The binder covers a patch of a bacterial reactive intermediate/imine deaminase made mostly of β-strands and their flanking loops, where exposed hydrophobic side chains lie beside charged and polar ones. It is a 67-residue minibinder that meets this surface with its own strands and a helix. The structures here are computed, and every effect on binding is a prediction rather than a measurement.

Target sequence: MVAGELVFTSGQIGIDPKTSEMVEGGFEAQAEQVLRNLAAVLEAAGSDMSQVLKTTVFLADMDDFNKMNEIYRRHFKEDPPARSTVQVARLPRNARIEIEAVALVRK

Starting binder: MRPVRVTVRARREGENYRVSIVIEASGRRAETEDVMPAEELEDDIEALRNKARKAGPRMRLAVSIED

A model of the two together, with the target as the first chain:
Amino acid sequence: MVAGELVFTSGQIGIDPKTSEMVEGGFEAQAEQVLRNLAAVLEAAGSDMSQVLKTTVFLADMDDFNKMNEIYRRHFKEDPPARSTVQVARLPRNARIEIEAVALVRK
Amino acid sequence: MRPVRVTVRARREGENYRVSIVIEASGRRAETEDVMPAEELEDDIEALRNKARKAGPRMRLAVSIED
Repeated sequence: MVAGELVFTSGQIGIDPKTSEMVEGGFEAQAEQVLRNLAAVLEAAGSDMSQVLKTTVFLADMDDFNKMNEIYRRHFKEDPPARSTVQVARLPRNARIEIEAVALVRK
Repeated sequence: MRPVRVTVRARREGENYRVSIVIEASGRRAETEDVMPAEELEDDIEALRNKARKAGPRMRLAVSIED
């Protein structure tokens, strides 16, 4: 969704866009796919990962925080967005991780 | 076109800060709240300042920290 100078993404989960299935391989595979899906949605909306101002990361289990952080850092290197991380009781499709973002439209 | 407004408000809460970030433009608004240590808050603010510098007049950043 684009609103003037901002893009608001829906929460992304680890669904492989080619198969429409949750990726196999556990938390790490889901986190990688979430971040790739996020990048693709931002590009389609005229933005990109470098334009992200804020992310919210939803975890099914906070014990995955360190794994999440390690993978997340590889996708947000320079001037990373402000981040909130929240544990929730359950995510759609029994996902282990969901990320939503607010970004600037790329000029 | 009106700039994107990003407002960071932080209030000290023990050894951490309670931080509110509001991002708004064109009638749309996102607001989050989190609790974080000072180092994380400073890193977030610096990153937002760099993004504001690159965005120029398209983004206005306001930061308020209450110790």

Each step mutates the baseline, meaning the best design so far, and is compared with it.

## Step 1: Position 28

The mutation p.Arg28Tyr replaces a third-strand arginine that rests against the target's Ala3 and Phe8. The variant ranks worse and is dropped. Tyrosine keeps both contacts and adds target Leu6, while binder Asp34 gains a hydrogen bond to target Ser84, so the contacts do not explain the decline.

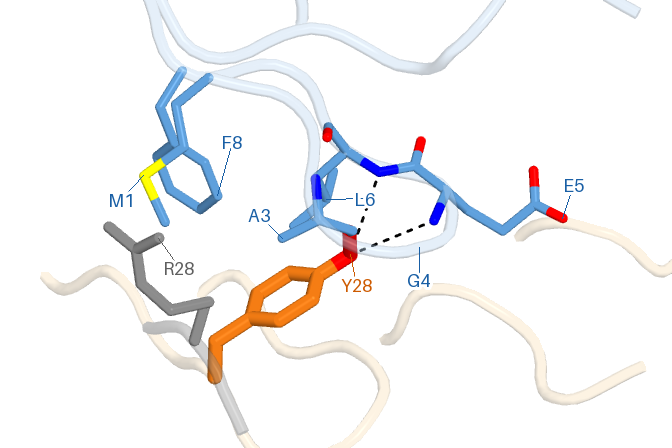
p.Arg28Tyr near target Ala3, Leu6 and Phe8, with the old side chain gray, the new one orange and target residues blue. These views use one predicted model apiece and draw its polar contacts as dashes; the text follows the consensus of the predictions, so the two can differ.

## Step 2: Position 44

In the binder's helix, p.Asp44Lys reverses the charge of a residue lying against target Ala82. Predicted binding is sharply reduced, and the mutation is discarded. No reliable bound arrangement emerges. A long, positive side chain may be unwelcome this close to target Arg83.

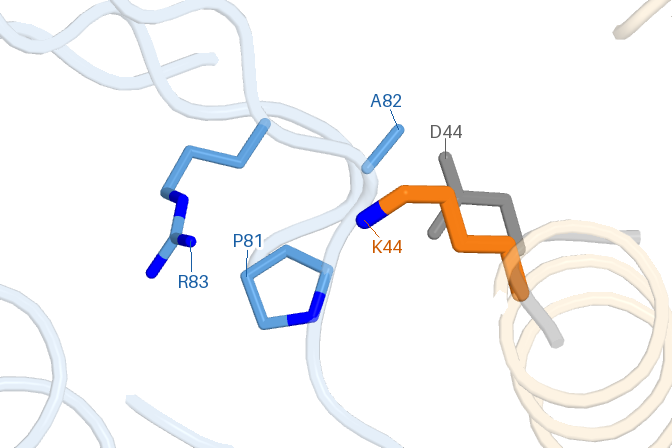
p.Asp44Lys beside target Pro81, Ala82 and Arg83.

## Step 3: Sheet and helix together

Next comes p.Ile23Val/p.Thr32Ser/p.Asp44Leu/p.Ala47Ser. Second-strand Ile23 touches the target's Leu6, Leu53, Lys54 and Val102, and third-strand Thr32 touches its Lys54. From the helix, Asp44 meets target Ala82 and Ala47 meets target Asp79.

The combination is expected to hurt, so the baseline stays. Val23 retains only Leu6 and Leu53, while Leu44 remains on Ala82. Ser32 hydrogen-bonds to target Ser84, and Ser47 to the backbone of target Asp79 and Pro80. Lost packing around target Lys54 could outweigh these bonds, but no single mutation can be blamed.

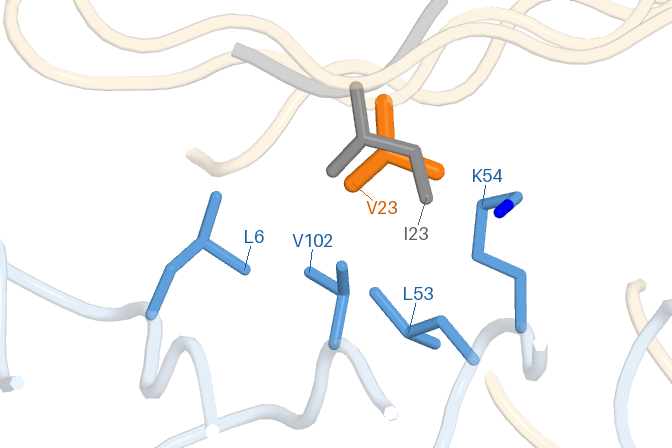
p.Ile23Val among target Leu6, Leu53, Lys54 and Val102.

## Step 4: Strand, helix and loop

This step is p.Val4Ala/p.Asp44Leu/p.Asn50Glu/p.Arg58Lys. First-strand Val4 contacts the target's Glu5, Leu6 and Leu104, Asp44 contacts its Ala82, and helical Asn50 hydrogen-bonds to its Asp79. Loop residue Arg58 forms a salt bridge with target Glu5, bonds to the Val105 backbone and touches Lys107.

By the model, this variant is far less likely to bind, and it is set aside. Its placement is too uncertain to assign contacts. Glu50 might repel Asp79, and lysine might not reproduce arginine's hydrogen bonds, though neither idea is tested separately.

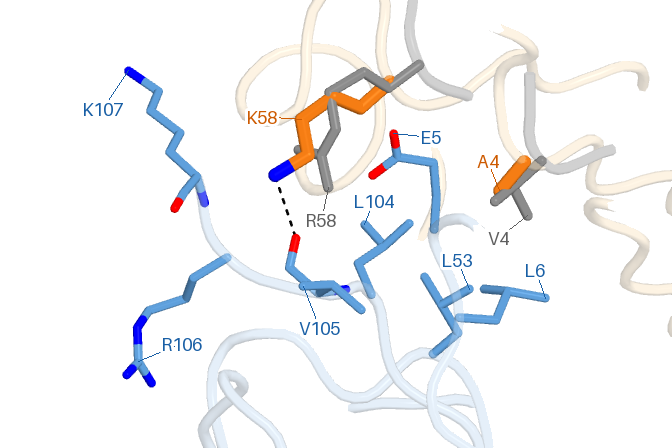
p.Arg58Lys and p.Val4Ala near target Glu5, Leu6, Leu104, Val105 and Lys107.

## Step 5: Position 1

At the binder's N-terminus, p.Met1Ser replaces a methionine that only grazes target Glu5. Predicted binding is improved, and this becomes the baseline. Ser1 hydrogen-bonds to Glu5, and binder Asp34 picks up a bond to target Ser84. A small polar residue probably suits the exposed carboxylate better than a hydrophobic one.

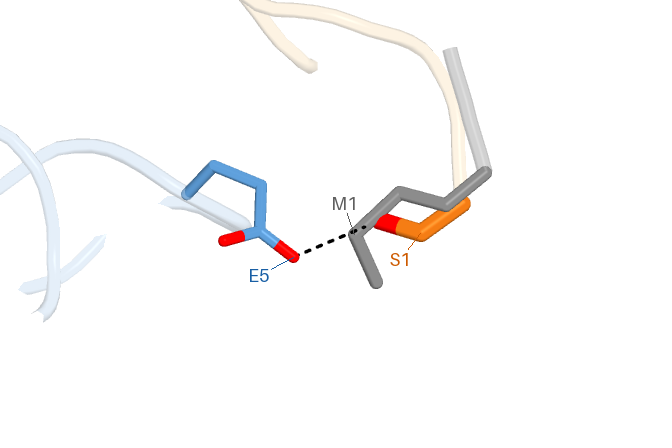
p.Met1Ser next to target Glu5.

## Step 6: Position 28 with Ser1 present

Here p.Arg28Tyr is applied to the new baseline, where the arginine still lies on target Ala3 and Phe8. It ranks far worse and is not kept. Tyrosine holds the same partners, while binder Lys51 loses its packing against target Asp79. That distant change hints at a shifted interface but hardly explains so large a drop.

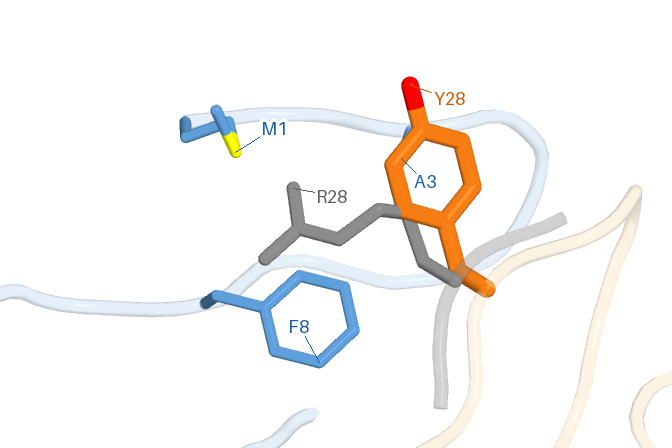
p.Arg28Tyr beside target Met1, Ala3 and Phe8.

## Step 7: Position 34

The mutation p.Asp34Gln lengthens a third-strand residue that touches and hydrogen-bonds to target Ser84. It is expected to hurt, and Asp34 stays. Glutamine preserves both interactions and adds a bond to the backbone of target Arg83. Perhaps the longer side chain costs more to hold in place than that bond repays.

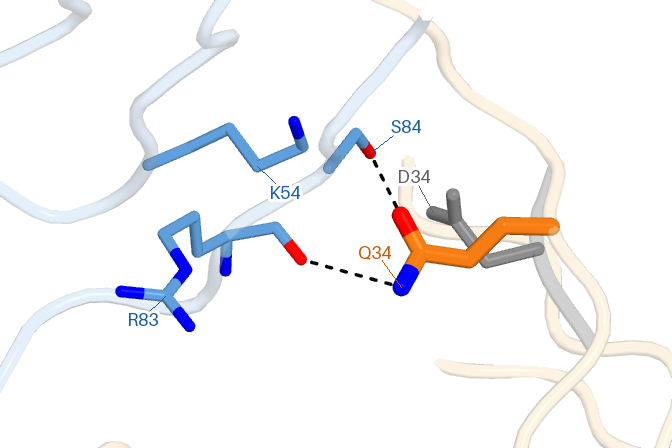
p.Asp34Gln near target Lys54, Arg83 and Ser84.

## Step 8: Position 30

Also on the third strand, p.Ala30Ser adds a hydroxyl to a residue that just brushes target Phe8 and Val102. The design ranks better, so Ser30 is carried forward. Both Ser30 and binder Thr32 now hydrogen-bond to target Lys54, and binder Leu48 meets target Leu53. The likely benefit is that the lysine's amino group gains polar partners with little added bulk.

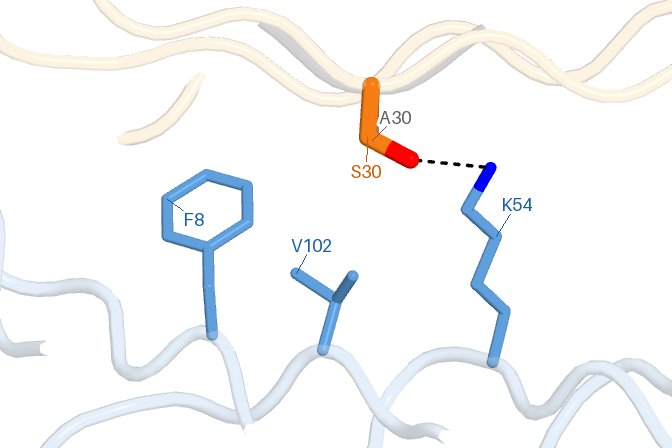
p.Ala30Ser among target Phe8, Lys54 and Val102.

## Step 9: Charge at position 28

With p.Arg28Glu, the residue against target Ala3 and Phe8 turns from positive to negative. Predicted binding is essentially unchanged, and arginine remains. Glutamate keeps those contacts and reaches target Met1, while binder Ile21 contacts target Lys54. The sign of the charge seems to matter little on this nonpolar patch.

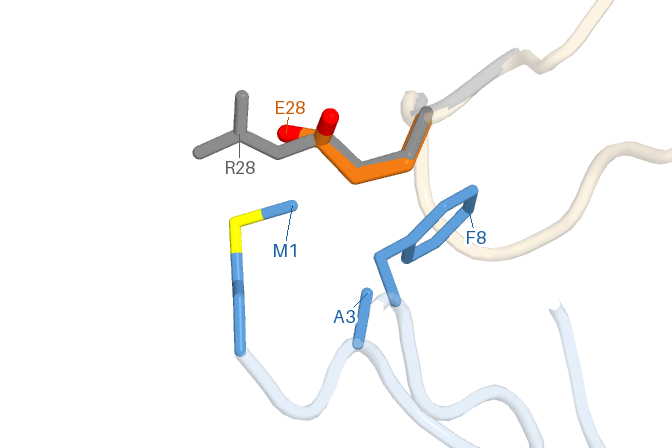
p.Arg28Glu beside target Met1, Ala3 and Phe8.

## Step 10: Position 44 again

The mutation p.Asp44Thr puts a short, neutral residue where aspartate touches target Ala82. It ranks about level with the baseline and is not adopted. Threonine still touches Ala82. Elsewhere, binder Asp34 trades its bond with target Ser84 for one with the Thr85 backbone, binder Leu48 leaves target Leu53, and binder Arg58 nears the like-charged target Lys107. Position 44 apparently does not need a negative charge.

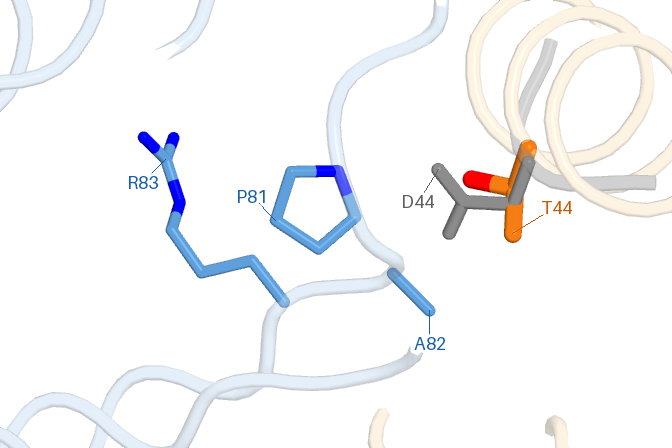
p.Asp44Thr beside target Pro81, Ala82 and Arg83.

## Step 11: The helix and following loop

This step combines p.Ala47Arg/p.Leu48Val/p.Lys51Trp/p.Arg58Gly. Ala47 touches target Asp79, and Leu48 touches target Leu53. Lys51 lies against both and hydrogen-bonds to the backbone of target Ser50, Val52 and Asp79. Arg58 engages the target's Glu5, Val105 and Lys107.

The set is expected to hurt badly and is rejected. The model finds no convincing way to dock it. Tryptophan cannot reproduce lysine's cluster of backbone bonds, and glycine cannot form a salt bridge, so lost polar anchors are a plausible cause, although the individual effects are unresolved.

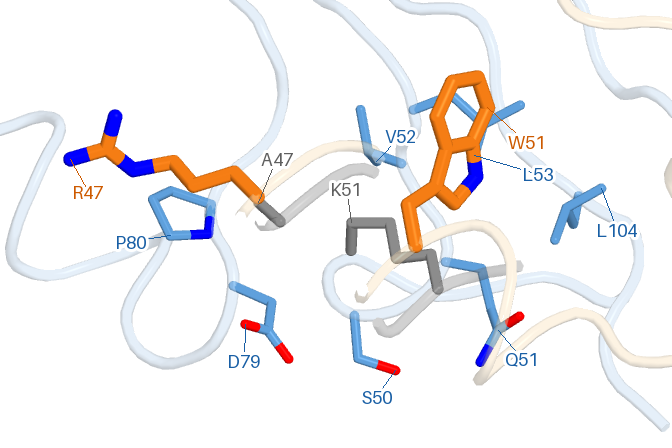
p.Lys51Trp and p.Ala47Arg laid onto the baseline's pose, near target Ser50, Val52, Leu53, Asp79 and Pro80.

## Step 12: Position 23

On its own, p.Ile23Val trims the side chain that contacts target Leu6, Leu53, Lys54 and Val102. The variant is about as likely to bind, by the model, and Ile23 is retained. Valine loses only Leu53. The binder's Thr32 and Asp34 give up their bonds to target Lys54 and Ser84, while its Glu33 backbone bonds to Ser84 and Asp34 bonds to the Thr85 backbone. Either branched hydrophobic residue seems adequate, suggesting that valine alone does not explain step 3.

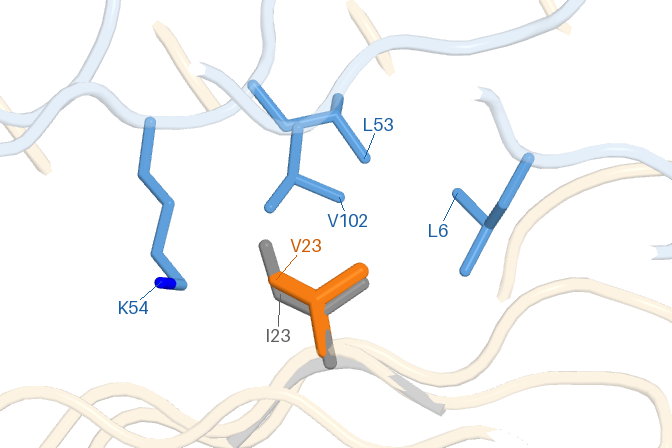
p.Ile23Val among target Leu6, Leu53, Lys54 and Val102.

## Step 13: Position 4

The single mutation p.Val4Ala shrinks the residue resting on target Glu5, Leu6 and Leu104. It is expected to help and joins the baseline. Ala4 touches only Leu6, but binder Ser26 now meets target Ala3, Arg58 packs against Glu5, and Ile21 contacts target Lys54. The bonds from binder Thr32 to Lys54 and from Lys51 to the target's Ser50 backbone disappear. Less bulk may let neighbouring residues settle closer, which also points to the other mutations as the trouble in step 4.

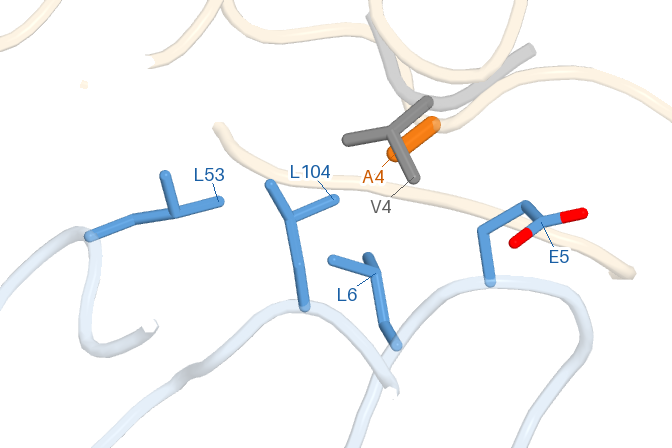
p.Val4Ala near target Glu5, Leu6, Leu53 and Leu104.

## Step 14: Position 34 again

In p.Asp34Thr, threonine replaces the aspartate that touches and hydrogen-bonds to target Ser84. The ranking barely moves, so the baseline stands. Threonine keeps the contact without the bond. Taken with the glutamine result, this suggests that a short side chain matters more here than hydrogen bonding.

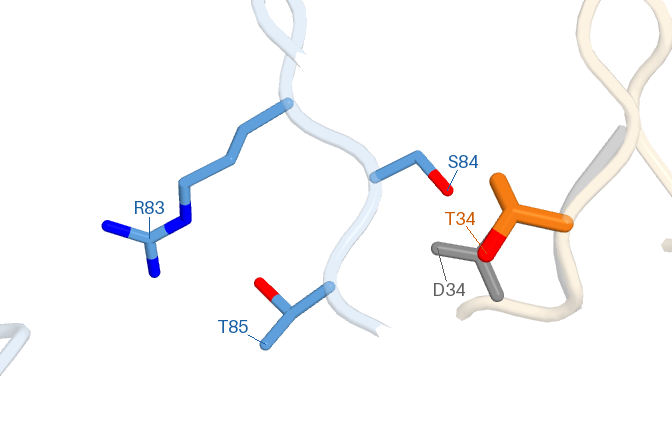
p.Asp34Thr near target Arg83, Ser84 and Thr85.

## Step 15: Position 26

The mutation p.Ser26Gln extends a loop residue that touches target Ala3. Predicted binding stays about the same, and serine is kept. Glutamine also contacts target Gly4 and bonds to its backbone. At the edge of the interface, such a bond may do little more than replace one with water.

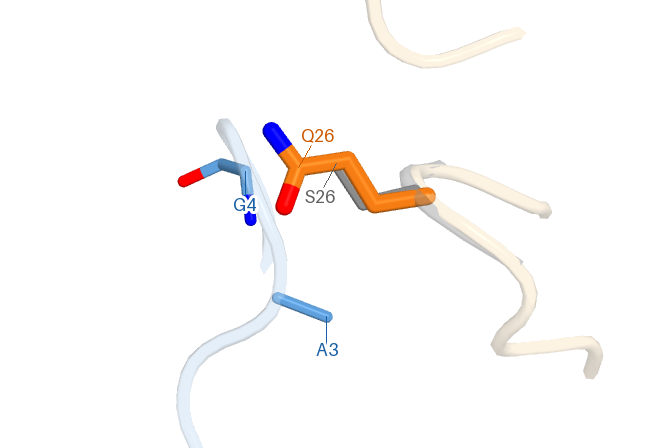
p.Ser26Gln beside target Ala3 and Gly4.

## Step 16: Two strands and the helix

Here the mutations are p.Arg28Tyr/p.Asp34Thr/p.Asp44Asn/p.Met59Ile. Arg28 lies on the target's Met1, Ala3 and Phe8, Asp34 bonds to its Ser84, and Asp44 touches its Ala82. Met59, on the fourth strand, covers target Leu53 and Leu104.

Together they rank better, and all four enter the baseline. Tyr28 and Ile59 keep their predecessors' partners, Thr34 only skims target Ser84, Thr85 and Val86, and Asn44 adds a bond to the target's Arg83 backbone. Binder Thr32 now bonds to target Lys54 and Ser84, and Ala47 moves from target Asp79 to Ala82. Binder Ser30 loses its Lys54 bond, and Ile23 leaves target Leu6.

The rearranged polar contacts may be responsible, but no one mutation can take the credit. Tyr28 ranked worse alone on both earlier baselines, so it may depend on its surroundings or simply be offset by the others.

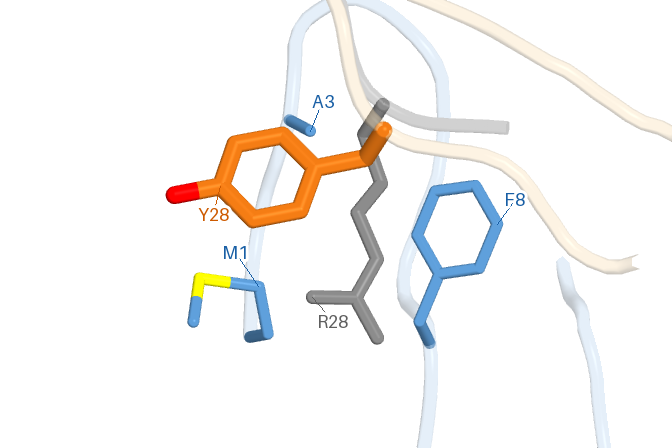
p.Arg28Tyr against target Met1, Ala3 and Phe8.

## Step 17: Position 47

The mutation p.Ala47Lys lengthens a helical residue now resting on target Pro81 and Ala82. It is expected to make little difference and is not carried forward. Lysine adds contact with target Pro80 but forms no salt bridge, so there seems to be room here with little to gain from filling it.

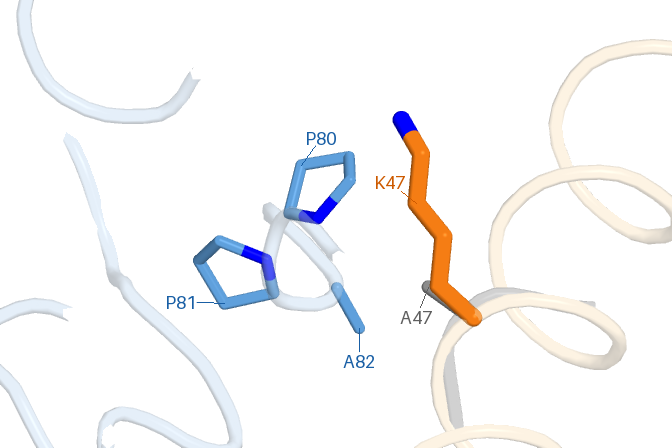
p.Ala47Lys beside target Pro80, Pro81 and Ala82.

## Step 18: Position 21

On the second strand, p.Ile21Val shortens a residue packed against target Lys54. The two designs rank about equally, and Ile21 stays. Valine maintains the contact, though binder Thr32 loses its bond to target Ser84. Isoleucine's extra carbon appears dispensable.

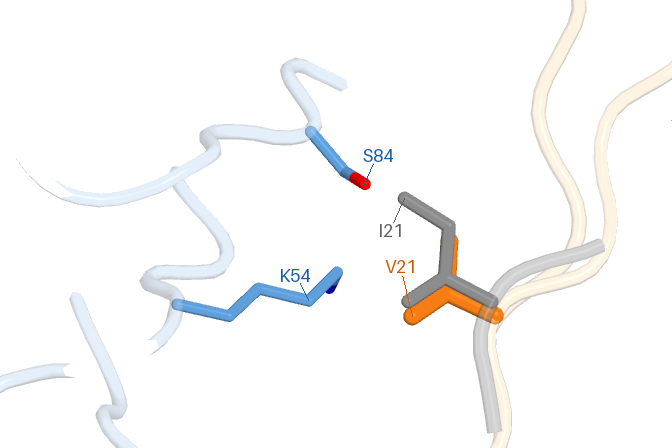
p.Ile21Val near target Lys54 and Ser84.

## What the target wants

The best design comes from step 16 and carries p.Met1Ser/p.Val4Ala/p.Arg28Tyr/p.Ala30Ser/p.Asp34Thr/p.Asp44Asn/p.Met59Ile. It ranks far better than the starting binder, and its interface is modelled with confidence.

Final binder: SRPARVTVRARREGENYRVSIVIEASGYRSETETVMPAEELEDNIEALRNKARKAGPRIRLAVSIED

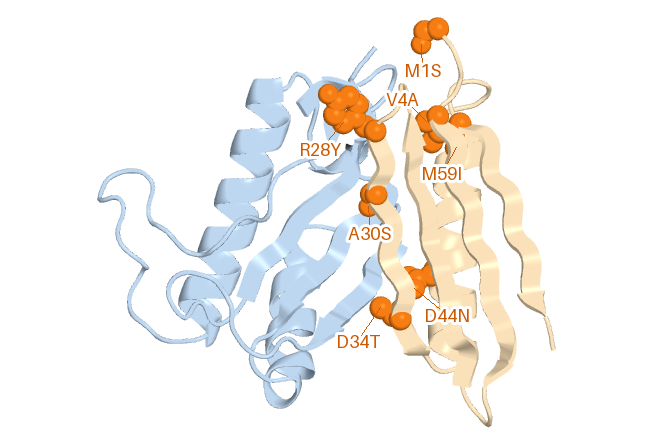
The whole final complex, with the target pale blue, the binder pale orange and side chains that differ from the start as orange spheres.

The predictions favor modest hydrophobic side chains over the target's Leu6, Leu53, Val102 and Leu104 and the nonpolar stem of its Lys54. Binder positions 4, 21, 23, 25 and 59 supply them, with alanine preferred at 4 and valine tolerated at 21 or 23.

Around that core, they favor small hydroxyl-bearing residues: Ser1 for target Glu5, and Ser30 and Thr32 near target Lys54. In the final model, Thr32 bonds to Lys54 and Ser84, while Ser30 rests on target Phe8. Short side chains also suit binder positions 34 and 44, which face the target's Ala82 to Ser84 stretch.

The binder's Lys51 and Arg58 look like anchors worth preserving, although they were only replaced alongside other mutations. Lys51 bonds to the target's backbone and, like the binder's own Lys54, forms a salt bridge with target Asp79. Arg58 pairs with target Glu5 and the Val105 backbone.

The predictions argue against lysine at binder position 44, glutamine at 34 and tyrosine introduced alone at 28. The longer side chains tried at 26 and 47 add contacts without improving predicted binding.